# Reading a nanobody's interface with glutaredoxin

The starting design is a nanobody set against a glutaredoxin from Pseudomonadota, meeting it through CDR2, CDR3 and part of the framework. Every structure and binding outcome here is computed, not measured.

Target sequence: MTDNRPTSFPETVLNTTENGATPPEITVYTSAICGYCVAAKQFLKTQGLEWTEVRIDLDPDARQRMVEQTRRTSVPQIFVGQTHVGGYDDMMALHRKGGFLPLLEGAARE

Starting nanobody: EVQLVESGGGLVQPGRSLTLSCAASGFTFSNRAMGWYRQAPGKQRELVAAIFYEFTDYADSVKGRFTISRDNAKNSIYLQMNSLRPEDTALYYCALEKESTGGGVSNPDYYWGQGTQVTVSS

Structure prediction before any mutation:
Amino acid sequence: MTDNRPTSFPETVLNTTENGATPPEITVYTSAICGYCVAAKQFLKTQGLEWTEVRIDLDPDARQRMVEQTRRTSVPQIFVGQTHVGGYDDMMALHRKGGFLPLLEGAARE
Amino acid sequence: EVQLVESGGGLVQPGRSLTLSCAASGFTFSNRAMGWYRQAPGKQRELVAAIFYEFTDYADSVKGRFTISRDNAKNSIYLQMNSLRPEDTALYYCALEKESTGGGVSNPDYYWGQGTQVTVSS
């Protein structure tokens, strides 16, 4: 009887402007009705972040680019700039370790 | 077999409201996304709203006017449509995600209802 429910996100007012630097863009590859795509977008919204959504069900060329760049066929896939974060589970795992938000600052690249 | 039955469509005047219902038969789908699509004559089917647990998403054209909700005890979702406009005229379809996982879904697929007609006209 255990549901695999996504974590409810605390609403936080985040200052995404750091020292005048332009933050990297967030891109989310999604499909039609996709539960974890909705959850991923909701997480970004609660962090005060904006993203570009790319619907691979409407854009076959974008789907091919996603597959070539990630070696994955699944959605969602999240990018911060050129850095592939992964799917929903990957983004949330990175966030729990404190690694997701620093990507937006541009100083945490390794 | 999974079946989705939409209801609540009809003919209404602009500015009025309607509530659509979609009942899913079978086992519990609380861990799957559900939502509404619509298709006007001669146009492509478009996403209207989606719900996954307590999380919701809306097309820009309906934000602030439409609200999606879910009642897991009734295995149903609803679409409250307020301030209806003639451009909301369409056949409205309920959809249910066949598979949902945090690791991602490679071949997204859906169960679909047969649709309920909404016509907004003077």
């Amino acid at each position: 009887m255990t549901d695999n429910r996504p974590t409810s996100f605390p609403e936080t007012v985040l200052n995404t402007t750091e020292n005048g630097a332009t933050p990297p863009e967030i891109t989310v590859y999604t499909s039609a009705i996709c539960g974890y795509c909705v959850a991923a977008k909701q997480f970004l919204k609660t962090q005060g972040l904006e993203w570009t959504e790319v619907r691979i069900d409407l854009d076959p060329d974008a789907r091919q680019r996603m597959v070539e760049q990630t070696r994955r066929t699944s959605v969602p896939q999240i990018f911060v700039g050129q850095t592939h974060v992964g799917g929903y589970d990957d983004m949330m795992a990175l966030h729990r370790k404190g690694g997701f938000l620093p990507l937006l600052e541009g100083a945490a690249r390794e | 077999e999974v079946q989705l039955v939409e209801s609540g469509g009809g003919l209404v005047q602009p500015g009025r409201s309607l509530t659509l219902s979609c009942a899913a038969s079978g086992f519990t789908f609380s861990n799957r996304a559900m939502g509404w699509y619509r298709q006007a004559p001669g146009k492509q089917r478009e996403l209207v709203a989606a719900i996954f647990y307590e999380f919701t998403d809306y097309a820009d054209s309906v934000k602030g006017r439409f609200t999606i909700s879910r009642d897991n005890a009734k295995n149903s979702i609803y679409l409250q449509m307020n301030s209806l406009r003639p451009e909301d005229t369409a056949l409205y379809y309920c959809a249910l995600e066949k598979e949902s996982t945090g690791g991602g879904v490679s071949n997204p697929d859906y169960y679909w209802g047969q649709g309920t007609q909404v016509t907004v006209s003077s």

Numbering runs sequentially along each chain, without an antibody scheme. Binder Tyr37, Leu47 and Tyr110 gather around target Ile33. In CDR2, Phe52, Phe55 and Asp57 lie along the target helix that carries Gly35 to Gln42, while CDR3 forms hydrogen bonds with target residues including Thr73, Val75 and Asp89.

Each trial edits the incumbent, the best binder so far.

## Trial 1: Asp57 to Arg

Binder Asp57 touches target Val38 and forms a salt bridge with Lys41, but also lies near the target's acidic Glu53. What does reversing its charge do?

Prediction: Binding is much weaker, and the starting design stays. Arginine pairs with target Glu53 and hydrogen-bonds to the Ser31 backbone, but sits near the positive Lys41 and Arg55. Repulsion and the lost Lys41 bridge probably outweigh the gains.

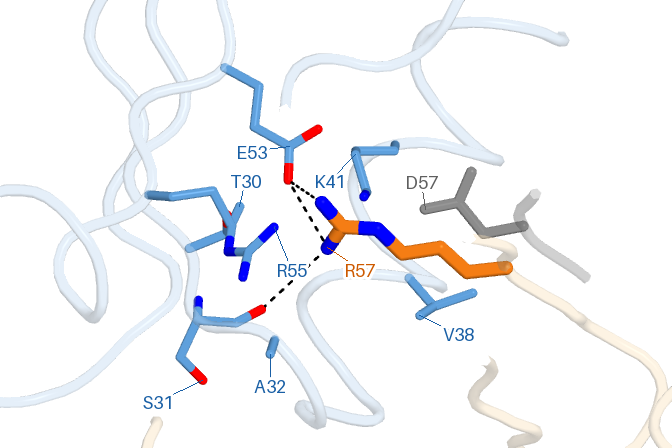
Asp57 to Arg, with the old side chain gray, the new one orange and target residues, including Lys41, Glu53 and Arg55, blue. Each close-up shows one of several predicted models, with close polar atoms joined by dashes; the description keeps to bonds found in a majority of the models.

## Trial 2: Val105 to Lys

In CDR3, Val105 bonds backbone to backbone with target Val75. How does a long, positive side chain fare here?

Prediction: Binding is greatly reduced. Lysine only grazes target Thr73, Ser74 and Val75. The backbone bond disappears, as do those from binder Gly102 and Gly103 to target Asp89, suggesting that lysine changes how the whole loop sits.

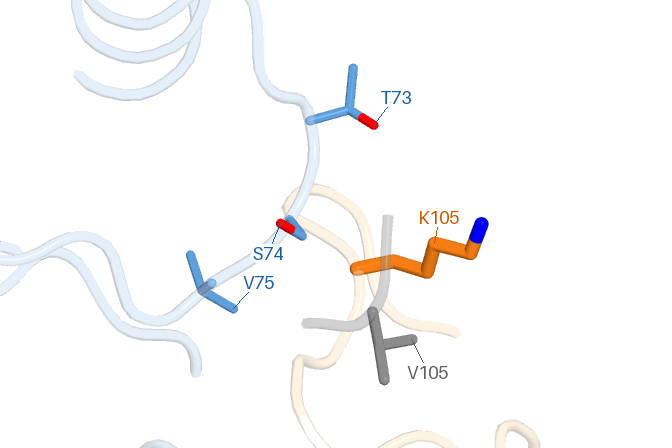
Val105 to Lys beside target Thr73, Ser74 and Val75.

## Trial 3: Ser100 to Arg and Ser106 to Gly

Binder Ser100 brushes target Gly35 and Tyr36, while binder Ser106 hydrogen-bonds to target Thr73. What follows from enlarging one serine and trimming the other?

Prediction: The pair gives weaker binding. Arginine finds no lasting partner. Glycine takes over the backbone bond to target Val75 from binder Val105, and neighbouring bonds rearrange. This arrangement may fit less well, though neither edit is tested alone.

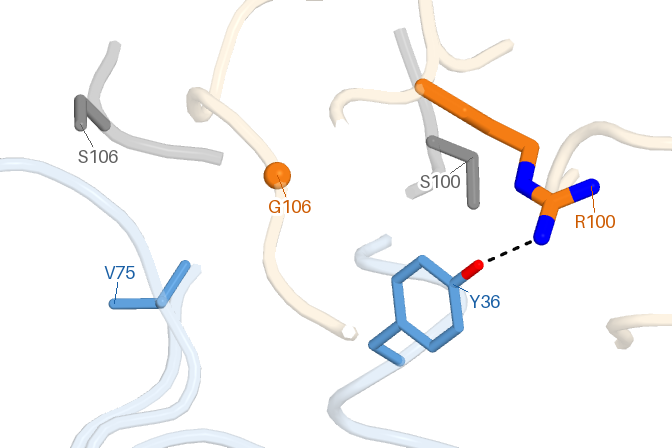
Ser100 to Arg and Ser106 to Gly with target Tyr36 and Val75, the old binder overlaid on the new pose.

## Trial 4: Tyr53 to Leu and Tyr110 to Ala

Binder Tyr53 has no consistent target contact, whereas binder Tyr110 rests against target Ile33 and bonds to its backbone. What happens without these rings?

Prediction: Binding is stronger, and both edits enter the incumbent. Leucine makes no regular contact either, and the new alanine only skims target Ile33. Binder Ala33 now meets that isoleucine in place of binder Tyr37 and Leu47. Tyr37 bonds to the backbone of target Ala32, and binder Phe55 reaches target Val38. Less bulk may let target Ile33 settle differently, but the credit cannot be divided between the edits.

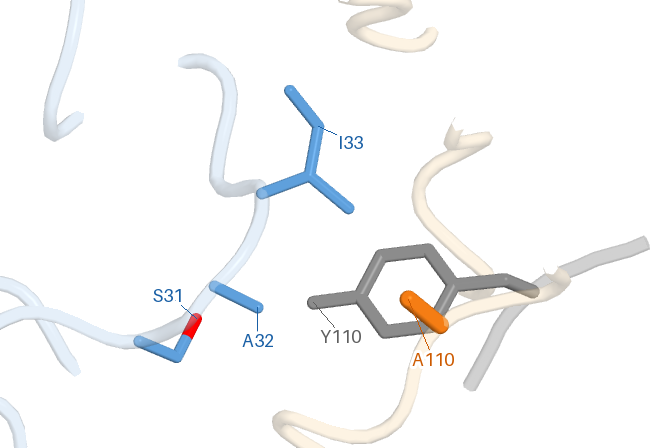
Tyr110 to Ala beside target Ser31, Ala32 and Ile33.

## Trial 5: Phe55 to His

Binder Phe55 lies across Val38, Ala39 and Gln42 of the target helix. How does a smaller, more polar ring compare?

Prediction: Binding is reduced. Histidine keeps target Ala39 and Gln42 but loses Val38, and new contacts from binder Pro108 do not compensate. This partly nonpolar patch probably suits phenylalanine better.

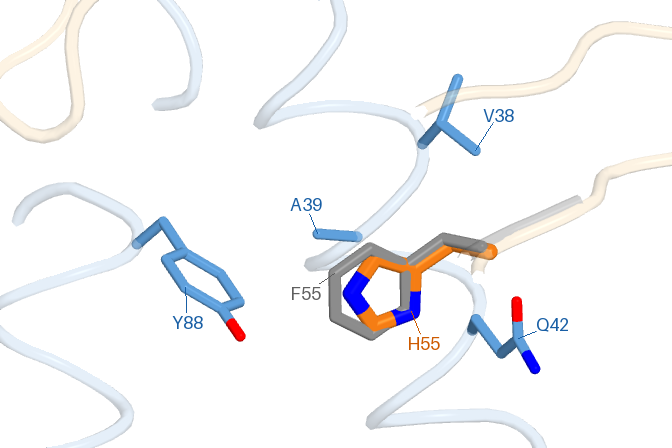
Phe55 to His with target Val38, Ala39 and Gln42.

## Trial 6: Val105 to His

Binder Val105 still shares a backbone hydrogen bond with target Val75. What does a polar ring do in its place?

Prediction: The variant binds more weakly than the incumbent. Histidine touches and hydrogen-bonds to target Ser74, but the Val75 bond is gone. A side-chain bond may hold the loop less effectively than the backbone pairing.

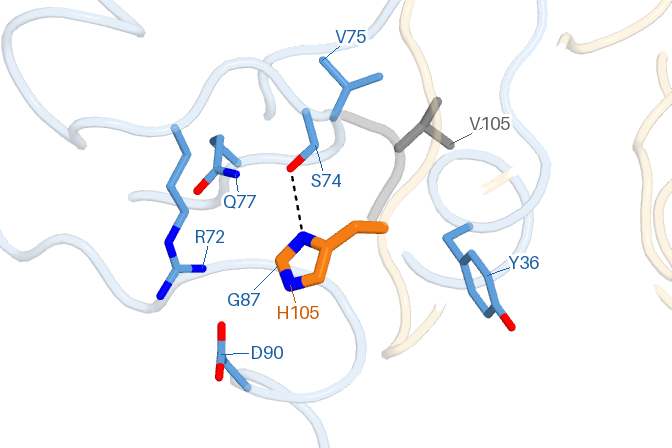
Val105 to His near target Ser74 and Val75, the old binder overlaid on the new pose.

## Trial 7: Thr101 to Asp

Binder Thr101 makes only glancing contact with target Tyr36. What is the effect of a negative charge at this point in CDR3?

Prediction: Binding is improved, and Asp101 is carried forward. The aspartate itself merely brushes target Val75, so its own contacts do not explain the gain. Elsewhere, binder Tyr37 meets target Arg55, binder Gly102 bonds to target Ser31, and binder Val105 reaches target Arg63. The benefit may be indirect, arising from a reseated loop.

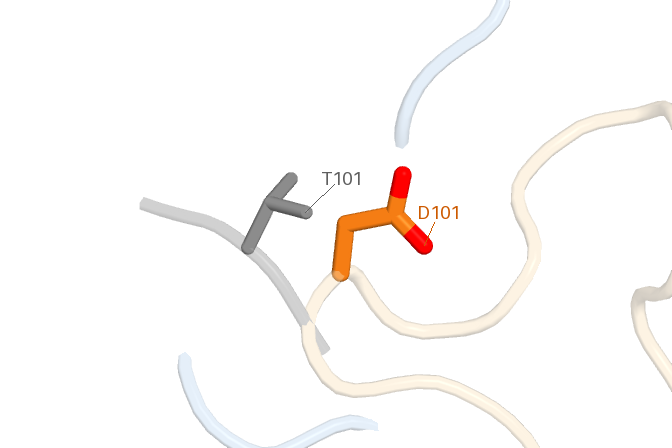
Thr101 to Asp, the old binder overlaid on the new pose, with no target residue close enough to draw.

## Trial 8: Ala110 to Val

In the incumbent, Ala110 sits against target Ile33. What does a little more hydrophobic bulk do?

Prediction: Binding is weaker, so alanine stays. Valine also touches target Ile33, but the pose moves: binder Tyr37 loses its packing against target Arg55, and binder Asp101 approaches the like-charged target Asp89. The branched side chain may need more room than this pose offers.

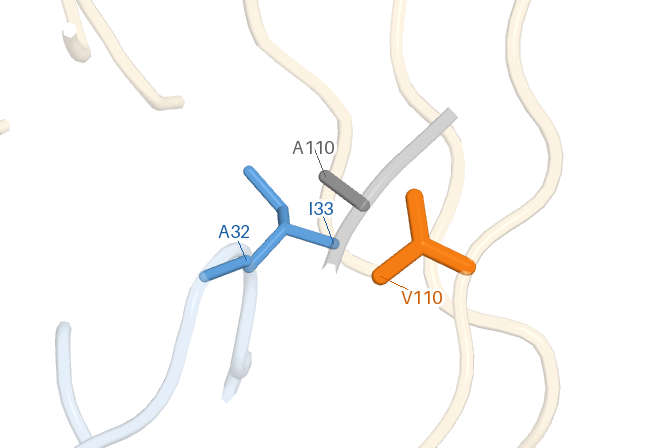
Ala110 to Val beside target Ala32 and Ile33.

## Trial 9: Gly102 to Asp and Val105 to Gly

The backbone of binder Gly102 bonds to target Ser31. Binder Val105 now nestles among target Arg63, Val67 and Thr73, pairing backbones with Thr73. What comes of adding one side chain and removing the other?

Prediction: Binding is far weaker. Aspartate has no stable contact, and the new glycine only skirts target Tyr36, Ser74 and Val75. Losing the Ser31 bond and the valine's packing probably loosens CDR3.

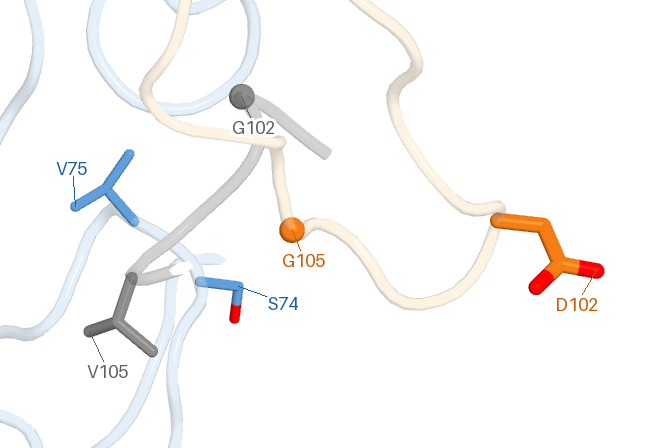
Gly102 to Asp and Val105 to Gly with target Ser74 and Val75, the old binder overlaid on the new pose.

## Trial 10: Phe52 to Leu and Pro108 to Val

Binder Phe52 covers target Gly35, Tyr36 and Val38. Binder Pro108 touches target Ile56 and Asp57 and pairs backbones with Ala32. How do branched side chains compare with these rings?

Prediction: Binding is sharply reduced. Leucine loses target Tyr36, and valine retains only target Asp57. The broad aromatic face and proline's backbone restraint may both matter, though their effects are not separated here.

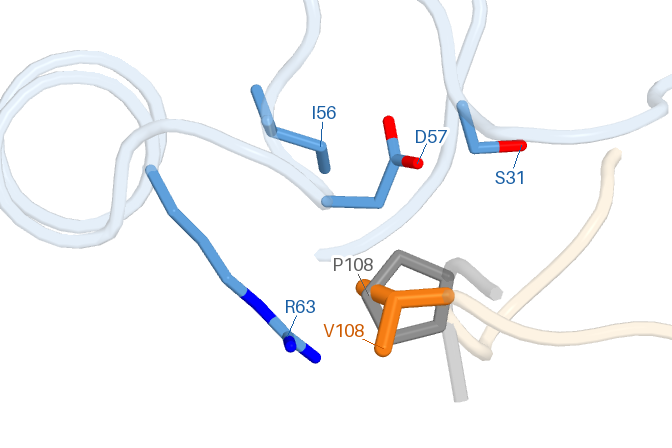
Pro108 to Val with target Ser31, Ile56, Asp57 and Arg63.

## Trial 11: Asp57 to Gln and Pro108 to Val

Binder Asp57 now forms salt bridges with target Lys41 and Lys45, while binder Pro108 meets target Ala32, Ile56 and Asp57. What happens when the acid becomes an amide and the proline a valine?

Prediction: The result is weaker binding. Glutamine hydrogen-bonds to target Lys41, but the salt bridges are gone. Valine touches target Ser31, Ile56 and Asp57 without the backbone bond to Ala32. Either loss could be responsible.

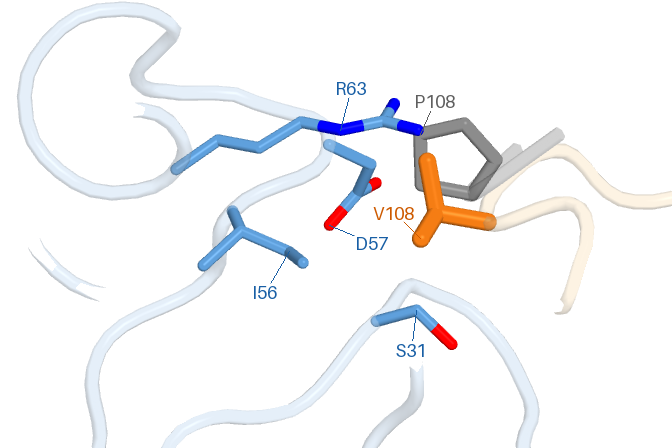
Pro108 to Val beside target Ser31, Ile56, Asp57 and Arg63.

## Trial 12: Gly102 to Arg

Binder Gly102 reaches target Ser31 through its backbone. What does a large, positive side chain bring?

Prediction: Binding is reduced. Arginine lies against target Tyr36 and Tyr88 but comes near the target's Arg96. The Ser31 bond is lost, and binder Tyr37 lets go of target Arg55. Charge repulsion or the loss of glycine's flexibility may outweigh the added packing.

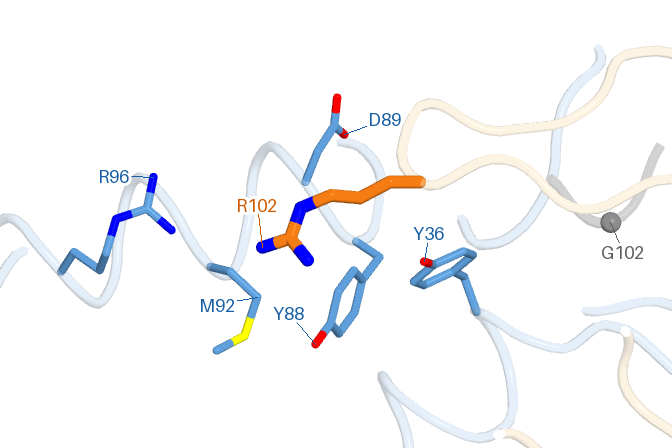
Gly102 to Arg with target Tyr36, Tyr88 and Arg96, the old binder overlaid on the new pose.

## Trial 13: Phe52 to Leu and Asp57 to Glu

Binder Phe52 contacts target Gly35, Tyr36 and Val38, and binder Asp57 pairs with target Lys41 and Lys45. What if hydrophobicity and charge are kept while the shapes change?

Prediction: Binding is much weaker. The variant cannot be placed reliably on the target, so no contacts are available to explain the result. The helix may require particular shapes and lengths as well as suitable chemistry.

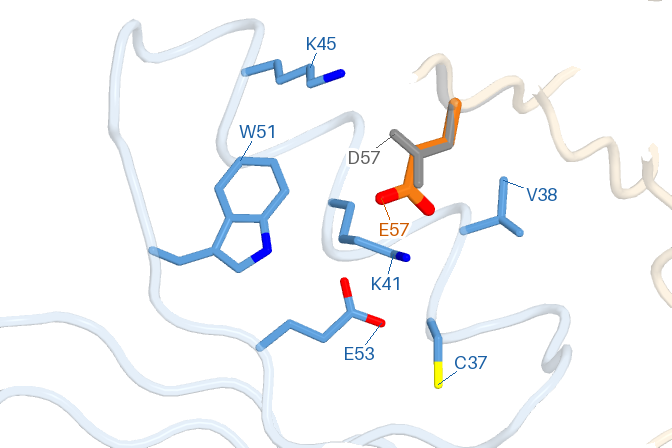
Asp57 to Glu near target Lys41, Lys45 and Glu53, the variant overlaid on the earlier design's pose.

## Trial 14: Val105 to Asn and Asp109 to Ile

Binder Val105 fits against target Arg63, Val67 and Thr73, while binder Asp109 lies near the like-charged target Asp57. What follows from making the first polar and the second nonpolar?

Prediction: Binding is greatly reduced. The pose changes, asparagine only grazes target Ser74 and Val75, and isoleucine finds no steady partner. Any relief of repulsion seems too small to offset the lost packing.

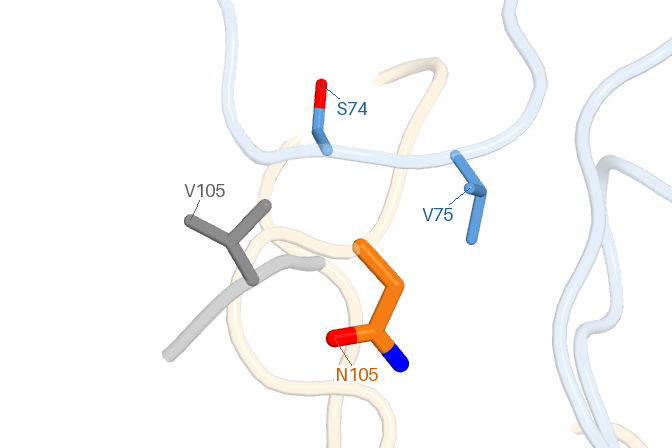
Val105 to Asn beside target Ser74 and Val75, the old binder overlaid on the new pose.

## Trial 15: Val105 to Ser and Ser106 to Gly

Binder Val105 engages target Arg63, Val67 and Thr73, but its neighbour Ser106 no longer has a regular contact. What does shrinking both do?

Prediction: Binding is weaker than the incumbent's. Glycine pairs backbones with target Val75, while the new serine makes only faint contacts. CDR3 also loses its bonds to target Ser31 and Ala32, which the new pairing apparently cannot replace.

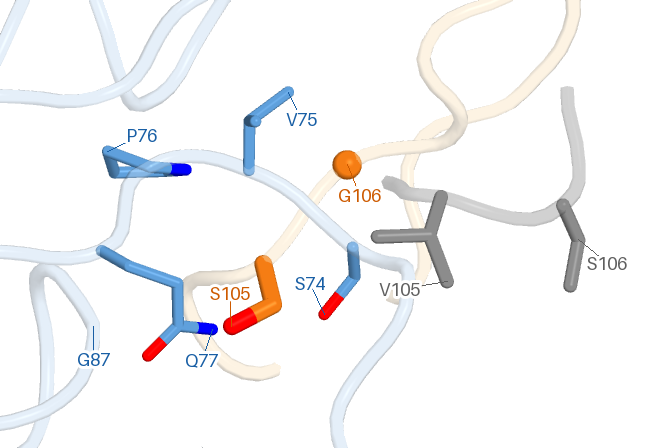
Val105 to Ser and Ser106 to Gly near target Ser74, Val75 and Pro76, the old binder overlaid on the new pose.

## Trial 16: Phe52 to Met and Val105 to Ile

Binder Phe52 spans target Gly35, Tyr36 and Val38, and binder Val105 meets target Arg63, Val67 and Thr73. How do other hydrophobic residues fare in their places?

Prediction: The pair makes binding far weaker. In a shifted pose, methionine misses target Val38, and isoleucine rests on target Ser74 instead of valine's partners. Bonds to target Ser31 and Ala32 also disappear. Hydrophobicity alone appears insufficient at one or both positions.

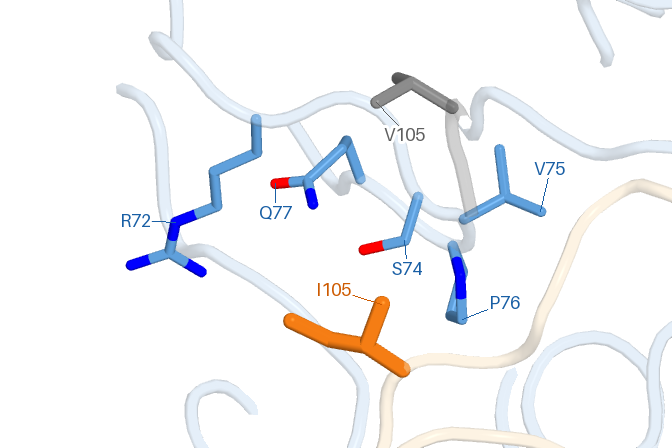
Val105 to Ile near target Arg72, Ser74 and Val75, the old binder overlaid on the new pose.

## The resulting design

The best design is the incumbent from trial 7, carrying Tyr53 to Leu, Thr101 to Asp and Tyr110 to Ala. Its predicted binding is much stronger than the starting design's, and its interface is modelled with confidence.

Final nanobody: EVQLVESGGGLVQPGRSLTLSCAASGFTFSNRAMGWYRQAPGKQRELVAAIFLEFTDYADSVKGRFTISRDNAKNSIYLQMNSLRPEDTALYYCALEKESDGGGVSNPDAYWGQGTQVTVSS

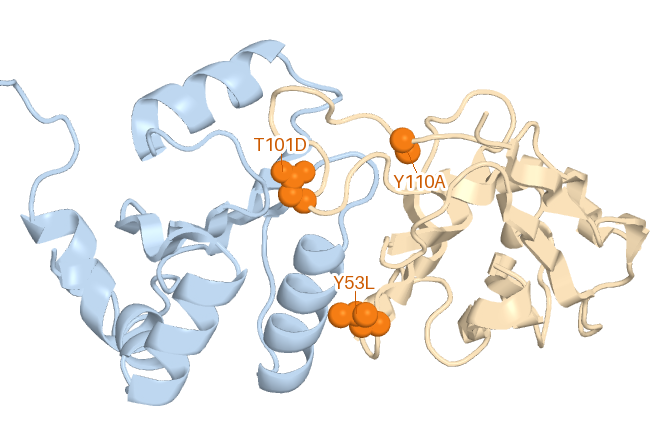
The whole final complex, with the target pale blue, the binder pale orange and side chains that differ from the start as orange spheres.

## What this target wants from a binder

Along the target helix, the predictions favor phenylalanines at binder positions 52 and 55, and an aspartate at 57 facing target Lys41 and Lys45. The evidence for Phe52 comes only from paired edits.

Around target Ile33, the favored design offers the small Ala33, Ala95 and Ala110, together with Glu97. Nearby, binder Tyr37 and Pro108 bond to the backbone of target Ala32.

In CDR3, the predictions favor aspartate at 101, glycine at 102, and valine at 105 against target Arg63, Val67 and Thr73. Every variant replacing that valine has weaker predicted binding, although only lysine and histidine are tried alone. The predictions argue against positive charge at binder positions 57, 102 and 105, extra bulk at 110, and new contacts that come at the expense of the loop's hold on the target.